Side-chain requirements of an antibody Fv against a helix-turn-helix domain protein

A site rich in charged and polar side chains is already well served by water, and a binder must compensate for the water it displaces with matching charges, hydrogen bonds and close packing. This was the problem posed by the largely helical site on a helix-turn-helix domain protein from the Bacteroidota/Chlorobiota group, against which a series of antibody Fv variants was ranked. All structures and binding effects described here were predicted by computation, and none was measured.

Target sequence: MIKINRIAEVFNEHSVYNRRIAELLDVSESTVSRWVHNKQQPDVHKLYKIAEYLKIDIRDLFYPTKWSDGK

Starting design: VH: QVQLQQSGPRLVRPSQTLSLTCAISGDSVSATGVQWSWIRQSPSRGLEWLGRTWYSRRWKDDYAVSVKSRITVNPDTSRNQFTLQLNSVTPEDTALYYCARYSFSDEEPLRGFGYWGQGTLVTVSS VL: QSALTQPASVSGSPGQSITISCTGTSSDIEWFDGVSWYQQHPDKAPKVLLYEVDKRPSGVSSRFSGSKSGNTASLTISGLQAEDQADYHCSSGVSPRIRVFGGGTKLTVL

Numbering is sequential along each chain. Binder residues carry the prefix VH or VL, and unprefixed residues belong to the target. Each trial made one replacement in the working design, the best variant up to that point, and was compared with it.

Trial 1, VL E30D, shortened a CDR-L1 glutamate that only grazed target R20 and Y53. The modelled interface was essentially unchanged, and the glutamate stayed. Aspartate made no persistent contact, suggesting that those marginal contacts had contributed little.

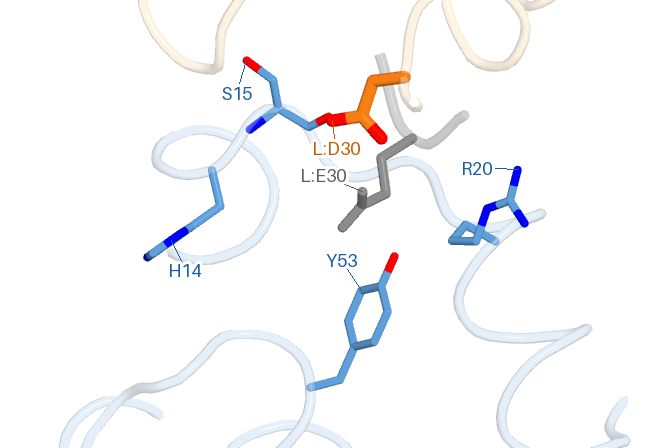
VL E30D near target H14, S15, R20 and Y53, with the old side chain gray, the new one orange and target residues blue. These views use one predicted model apiece and draw its polar contacts as dashes; only those that persist from model to model count as bonds in the text.

In trial 2, VH W54N replaced a CDR-H2 tryptophan that rested against target N12 and E13. The calculation disfavored it. Asparagine only brushed N12, probably because a small amide could not cover the helix as the broad ring had.

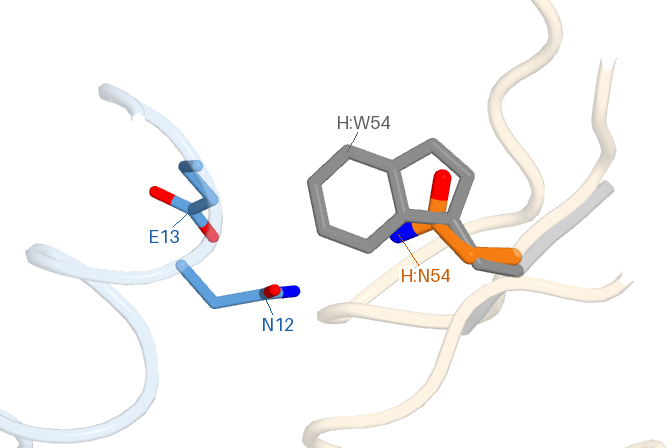
VH W54N with target N12 and E13.

Trial 3, VL D33N, neutralized a CDR-L1 aspartate that formed a salt bridge with target R20. The modelled interaction became much weaker. The pose shifted, with asparagine lying against S15 and Y17 and sharing a backbone-to-backbone hydrogen bond with S15. VH S56 and VH R57 gained hydrogen bonds, but VH Q35 and VH W54 lost their contacts with N12. The salt bridge may therefore have helped to orient the whole Fv.

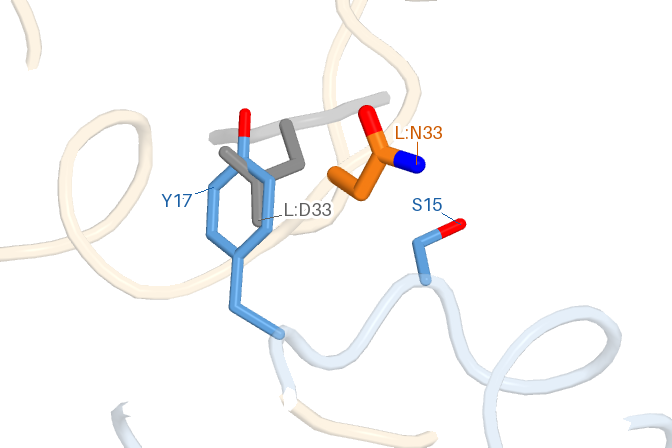
VL D33N with target S15 and Y17, the old binder laid onto the new pose.

Trial 4 made VH F104N in CDR-H3, where phenylalanine lay across target N12, S15 and Y17. The modelled interface deteriorated severely. The variant could not be placed reliably on the target, which suggested that the ring's packing was a central support.

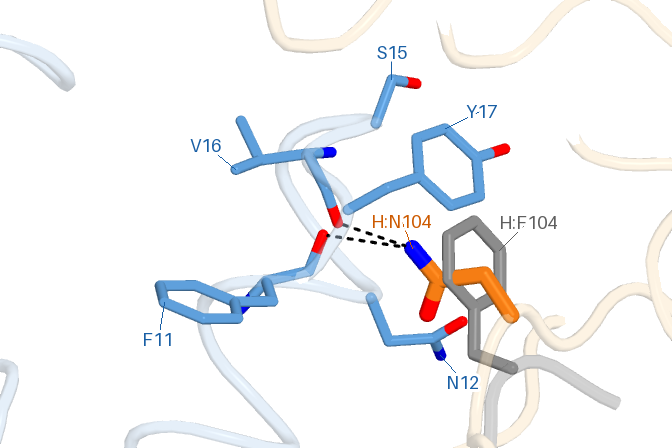
VH F104N with target F11, N12, S15, V16 and Y17.

In trial 5, VL G34I added a branched side chain to a CDR-L1 glycine that lightly touched target Y17. This was strongly disfavored by the calculation. No dependable pose emerged; the position may have lacked room, or the loop may have needed glycine's backbone freedom.

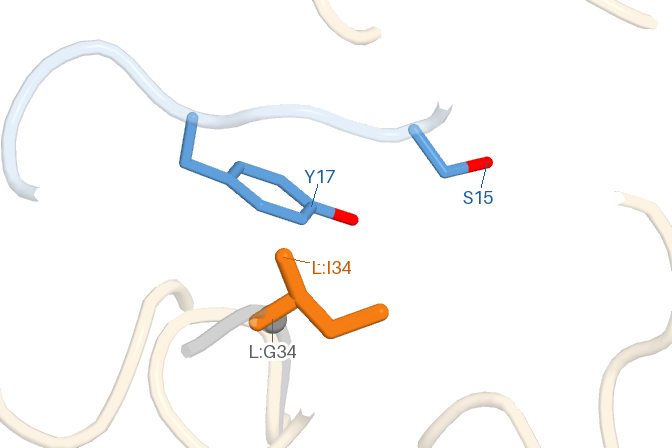
VL G34I with target S15 and Y17, the variant laid onto the earlier design's pose.

Trial 6, VH S105R, replaced a CDR-H3 serine that had no lasting target contact. The modelled interaction weakened greatly. The pose was too uncertain to interpret, although a long cation plausibly fitted poorly near target H37 and K39.

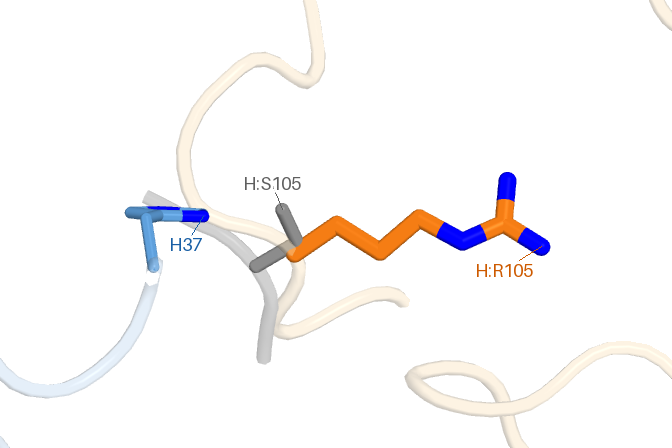
VH S105R with target H37, the variant laid onto the earlier design's pose.

Trial 7, VL W31R, replaced a CDR-L1 tryptophan that also had no lasting target contact. The modelled interface improved, and the replacement entered the working design. Arginine only skimmed target H14 and S15, too little to explain the gain. Removing a bulky, unengaged indole may have helped.

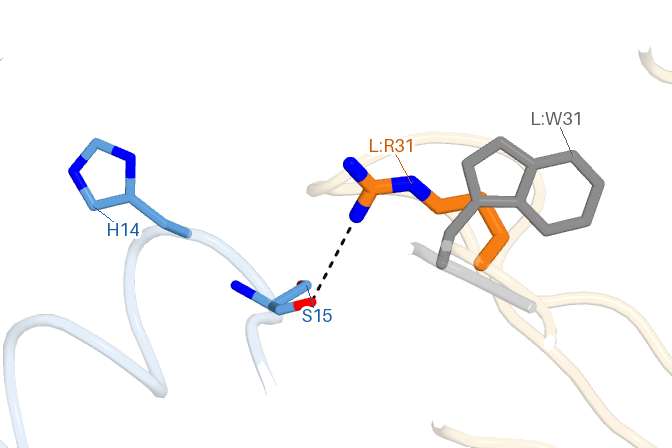
VL W31R with target H14 and S15.

In trial 8, VH E107Q neutralized a CDR-H3 glutamate that lay against target H37 and, in the working design, formed a salt bridge with K39. The calculation showed no clear preference, so glutamate remained. Glutamine kept the packing and hydrogen-bonded to H37, perhaps offsetting the lost ion pair.

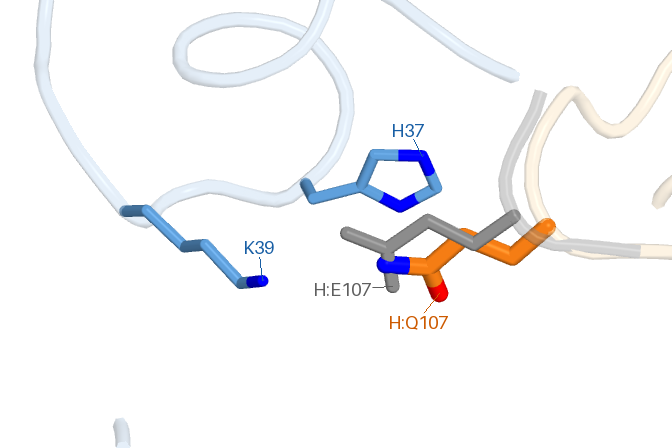
VH E107Q with target H37 and K39.

Trial 9, VL G34E, returned to the glycine beside target Y17. The modelled interface deteriorated sharply. Glutamate found no stable partner, VL E30 lost a hydrogen bond it had been making to Y53, and VL D33 no longer packed against R20. Since hydrophobic and acidic side chains fared alike, disturbance of CDR-L1 was the likely common cause.

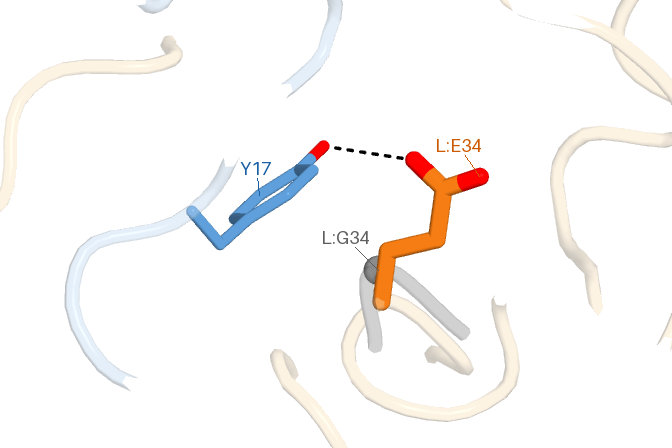
VL G34E with target Y17.

Trial 10 made VL D33Y, replacing the aspartate that touched target Y17 and paired with R20. The modelled interaction got weaker. In a different pose, tyrosine covered S15, V16 and Y17, hydrogen-bonded to N12 and made a main-chain hydrogen bond with S15. These contacts apparently did not make up for the charge pairing that both replacements here removed.

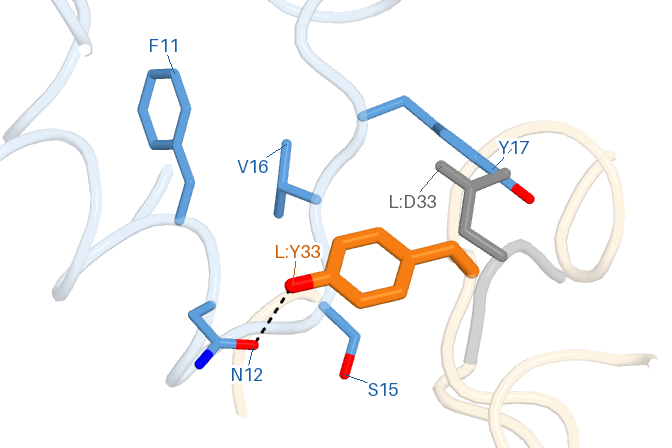
VL D33Y with target N12, S15, V16 and Y17, the old binder laid onto the new pose.

In trial 11, VH S105D replaced the CDR-H3 serine, which by then grazed target H37. The calculation favored it, and it was carried forward. Aspartate hydrogen-bonded to H37, while VL R31 gained a hydrogen bond to the backbone of H14. A short acceptor probably suited the histidine in a way that the long, positive arginine had not.

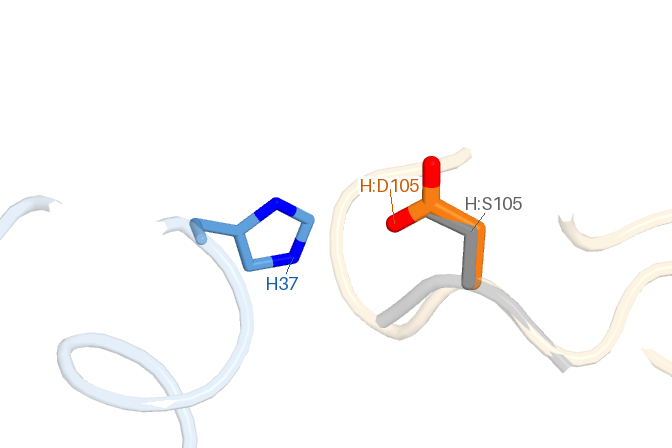
VH S105D with target H37.

Trial 12, VH G33L, added a side chain to a CDR-H1 glycine in faint contact with target N12. The modelled interaction grew stronger, and leucine joined the working design. It settled against A8 and E9, presumably burying helix surface that glycine could not reach.

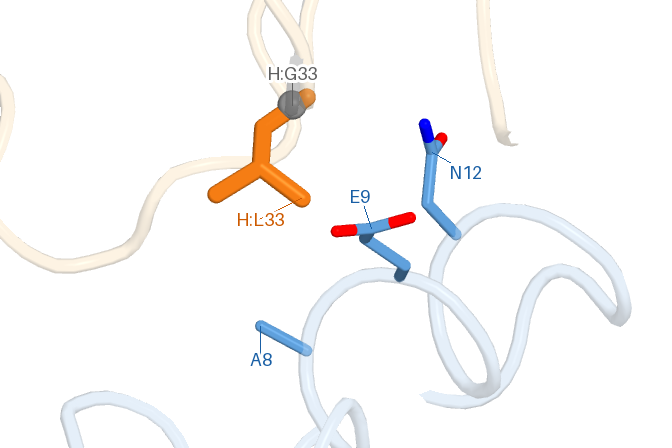
VH G33L with target A8, E9 and N12.

Trial 13, VH W54F, put a smaller ring in place of the tryptophan on target N12 and E13. The modelled interface held about level, and tryptophan was retained. Phenylalanine packed against E13 alone. Elsewhere, hydrogen bonds formed from VH S56 to R6 and from VL R99 to Y17, while that from VL R31 to H14 disappeared. Set beside the asparagine variant, this suggested that an aromatic face was the main requirement.

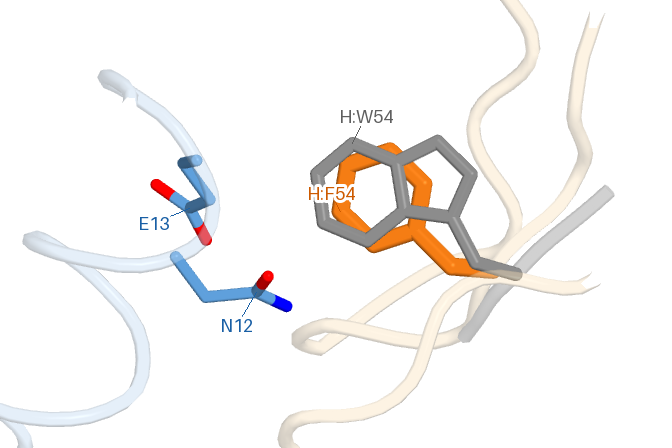
VH W54F with target N12 and E13.

In trial 14, VH E107Y replaced the glutamate contacting target H37 and K39. The modelled interaction was about as strong as before, and the working design stood. Tyrosine lay against both residues, so packing seemed able to stand in for the salt bridge.

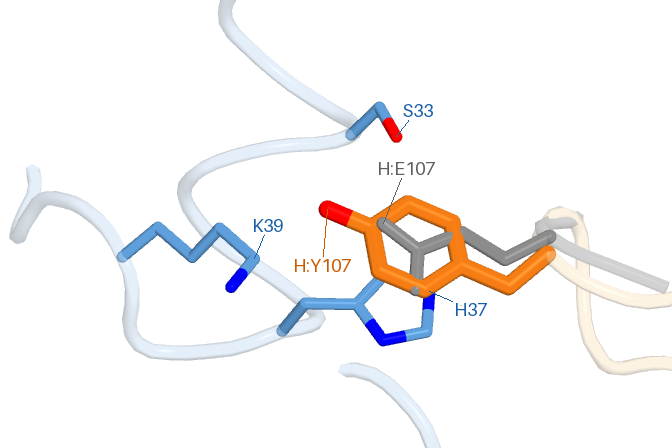
VH E107Y with target S33, H37 and K39.

Trial 15, VH S56Y, enlarged a CDR-H2 serine that hydrogen-bonded to target E9 and E13. It was disfavored by the calculation. Tyrosine touched both glutamates without either hydrogen bond, and VH W54 lost its packing against N12. The ring probably carried the hydroxyl too far out and crowded its neighbor.

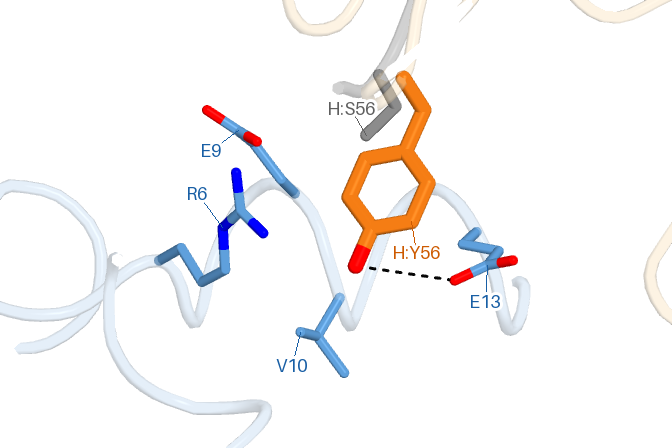
VH S56Y with target R6, E9, V10 and E13.

Trial 16, VL R31Y, replaced the arginine that hydrogen-bonded to the backbone of target H14. The calculation was largely indifferent, and arginine stayed. Tyrosine just reached S15, and VL E30 lost its hydrogen bond to Y53. The earlier gain over tryptophan thus seemed to require neither a positive charge nor the backbone bond.

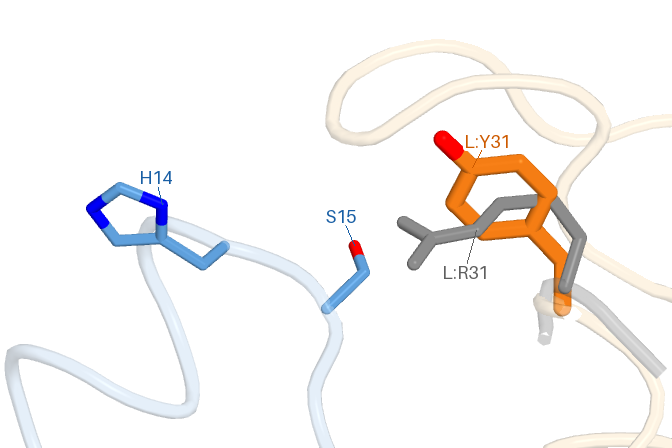
VL R31Y with target H14 and S15.

In trial 17, VL I29L moved the branch point of a CDR-L1 side chain in marginal contact with target R20. The modelled interface hardly changed, and isoleucine was kept. Leucine had no persistent target contact, consistent with a peripheral role.

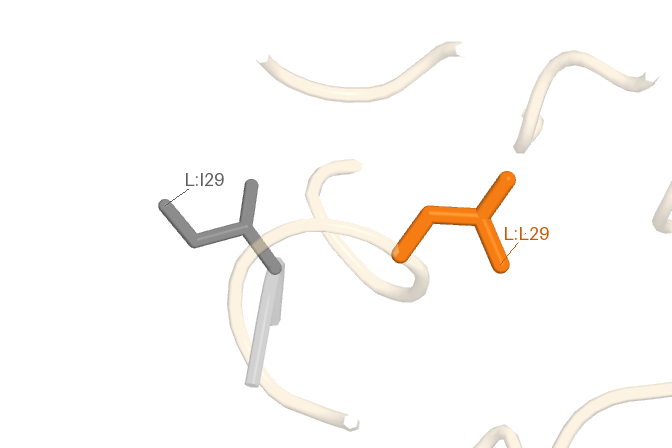
VL I29L, with no target residue close enough to be drawn.

The best design of the series combined VH G33L/S105D with VL W31R. The calculation favored it far above the starting design, and its interface was predicted with confidence.

Final design: VH: QVQLQQSGPRLVRPSQTLSLTCAISGDSVSATLVQWSWIRQSPSRGLEWLGRTWYSRRWKDDYAVSVKSRITVNPDTSRNQFTLQLNSVTPEDTALYYCARYSFDDEEPLRGFGYWGQGTLVTVSS VL: QSALTQPASVSGSPGQSITISCTGTSSDIERFDGVSWYQQHPDKAPKVLLYEVDKRPSGVSSRFSGSKSGNTASLTISGLQAEDQADYHCSSGVSPRIRVFGGGTKLTVL

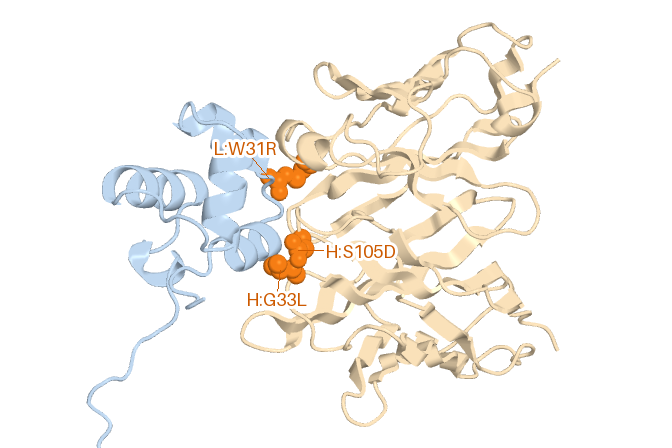
The whole final complex, with the target pale blue, the binder pale orange and the side chains from VH G33L/S105D and VL W31R as orange spheres.

Overall, the predictions favored nonpolar packing surrounded by short polar side chains. VH F104 covered target F11, N12 and S15 through Y17, an aromatic ring at VH 54 lay against E13, and leucine at VH 33 reached A8 and E9. Around these, they favored aspartate at VL 33 for R20, aspartate at VH 105 for H37, and a small hydroxyl at VH 56 for E9 and E13. The hydrogen bonds from VH D106 to N18, S33 and H37, and the salt bridges from VH K60 to E13 and VL D54 to R19, also belonged to the modelled interface but were not tested.

VH 107, VL 29 and VL 30 tolerated the alternatives tried, and VL 31 did about as well with tyrosine as with arginine. The predictions argued against small amides in place of the aromatic rings at VH 54 and VH 104, loss of the charge at VL 33, arginine at VH 105, a large ring at VH 56 and tryptophan at VL 31. At VL 34 they strongly preferred glycine to either side chain tried.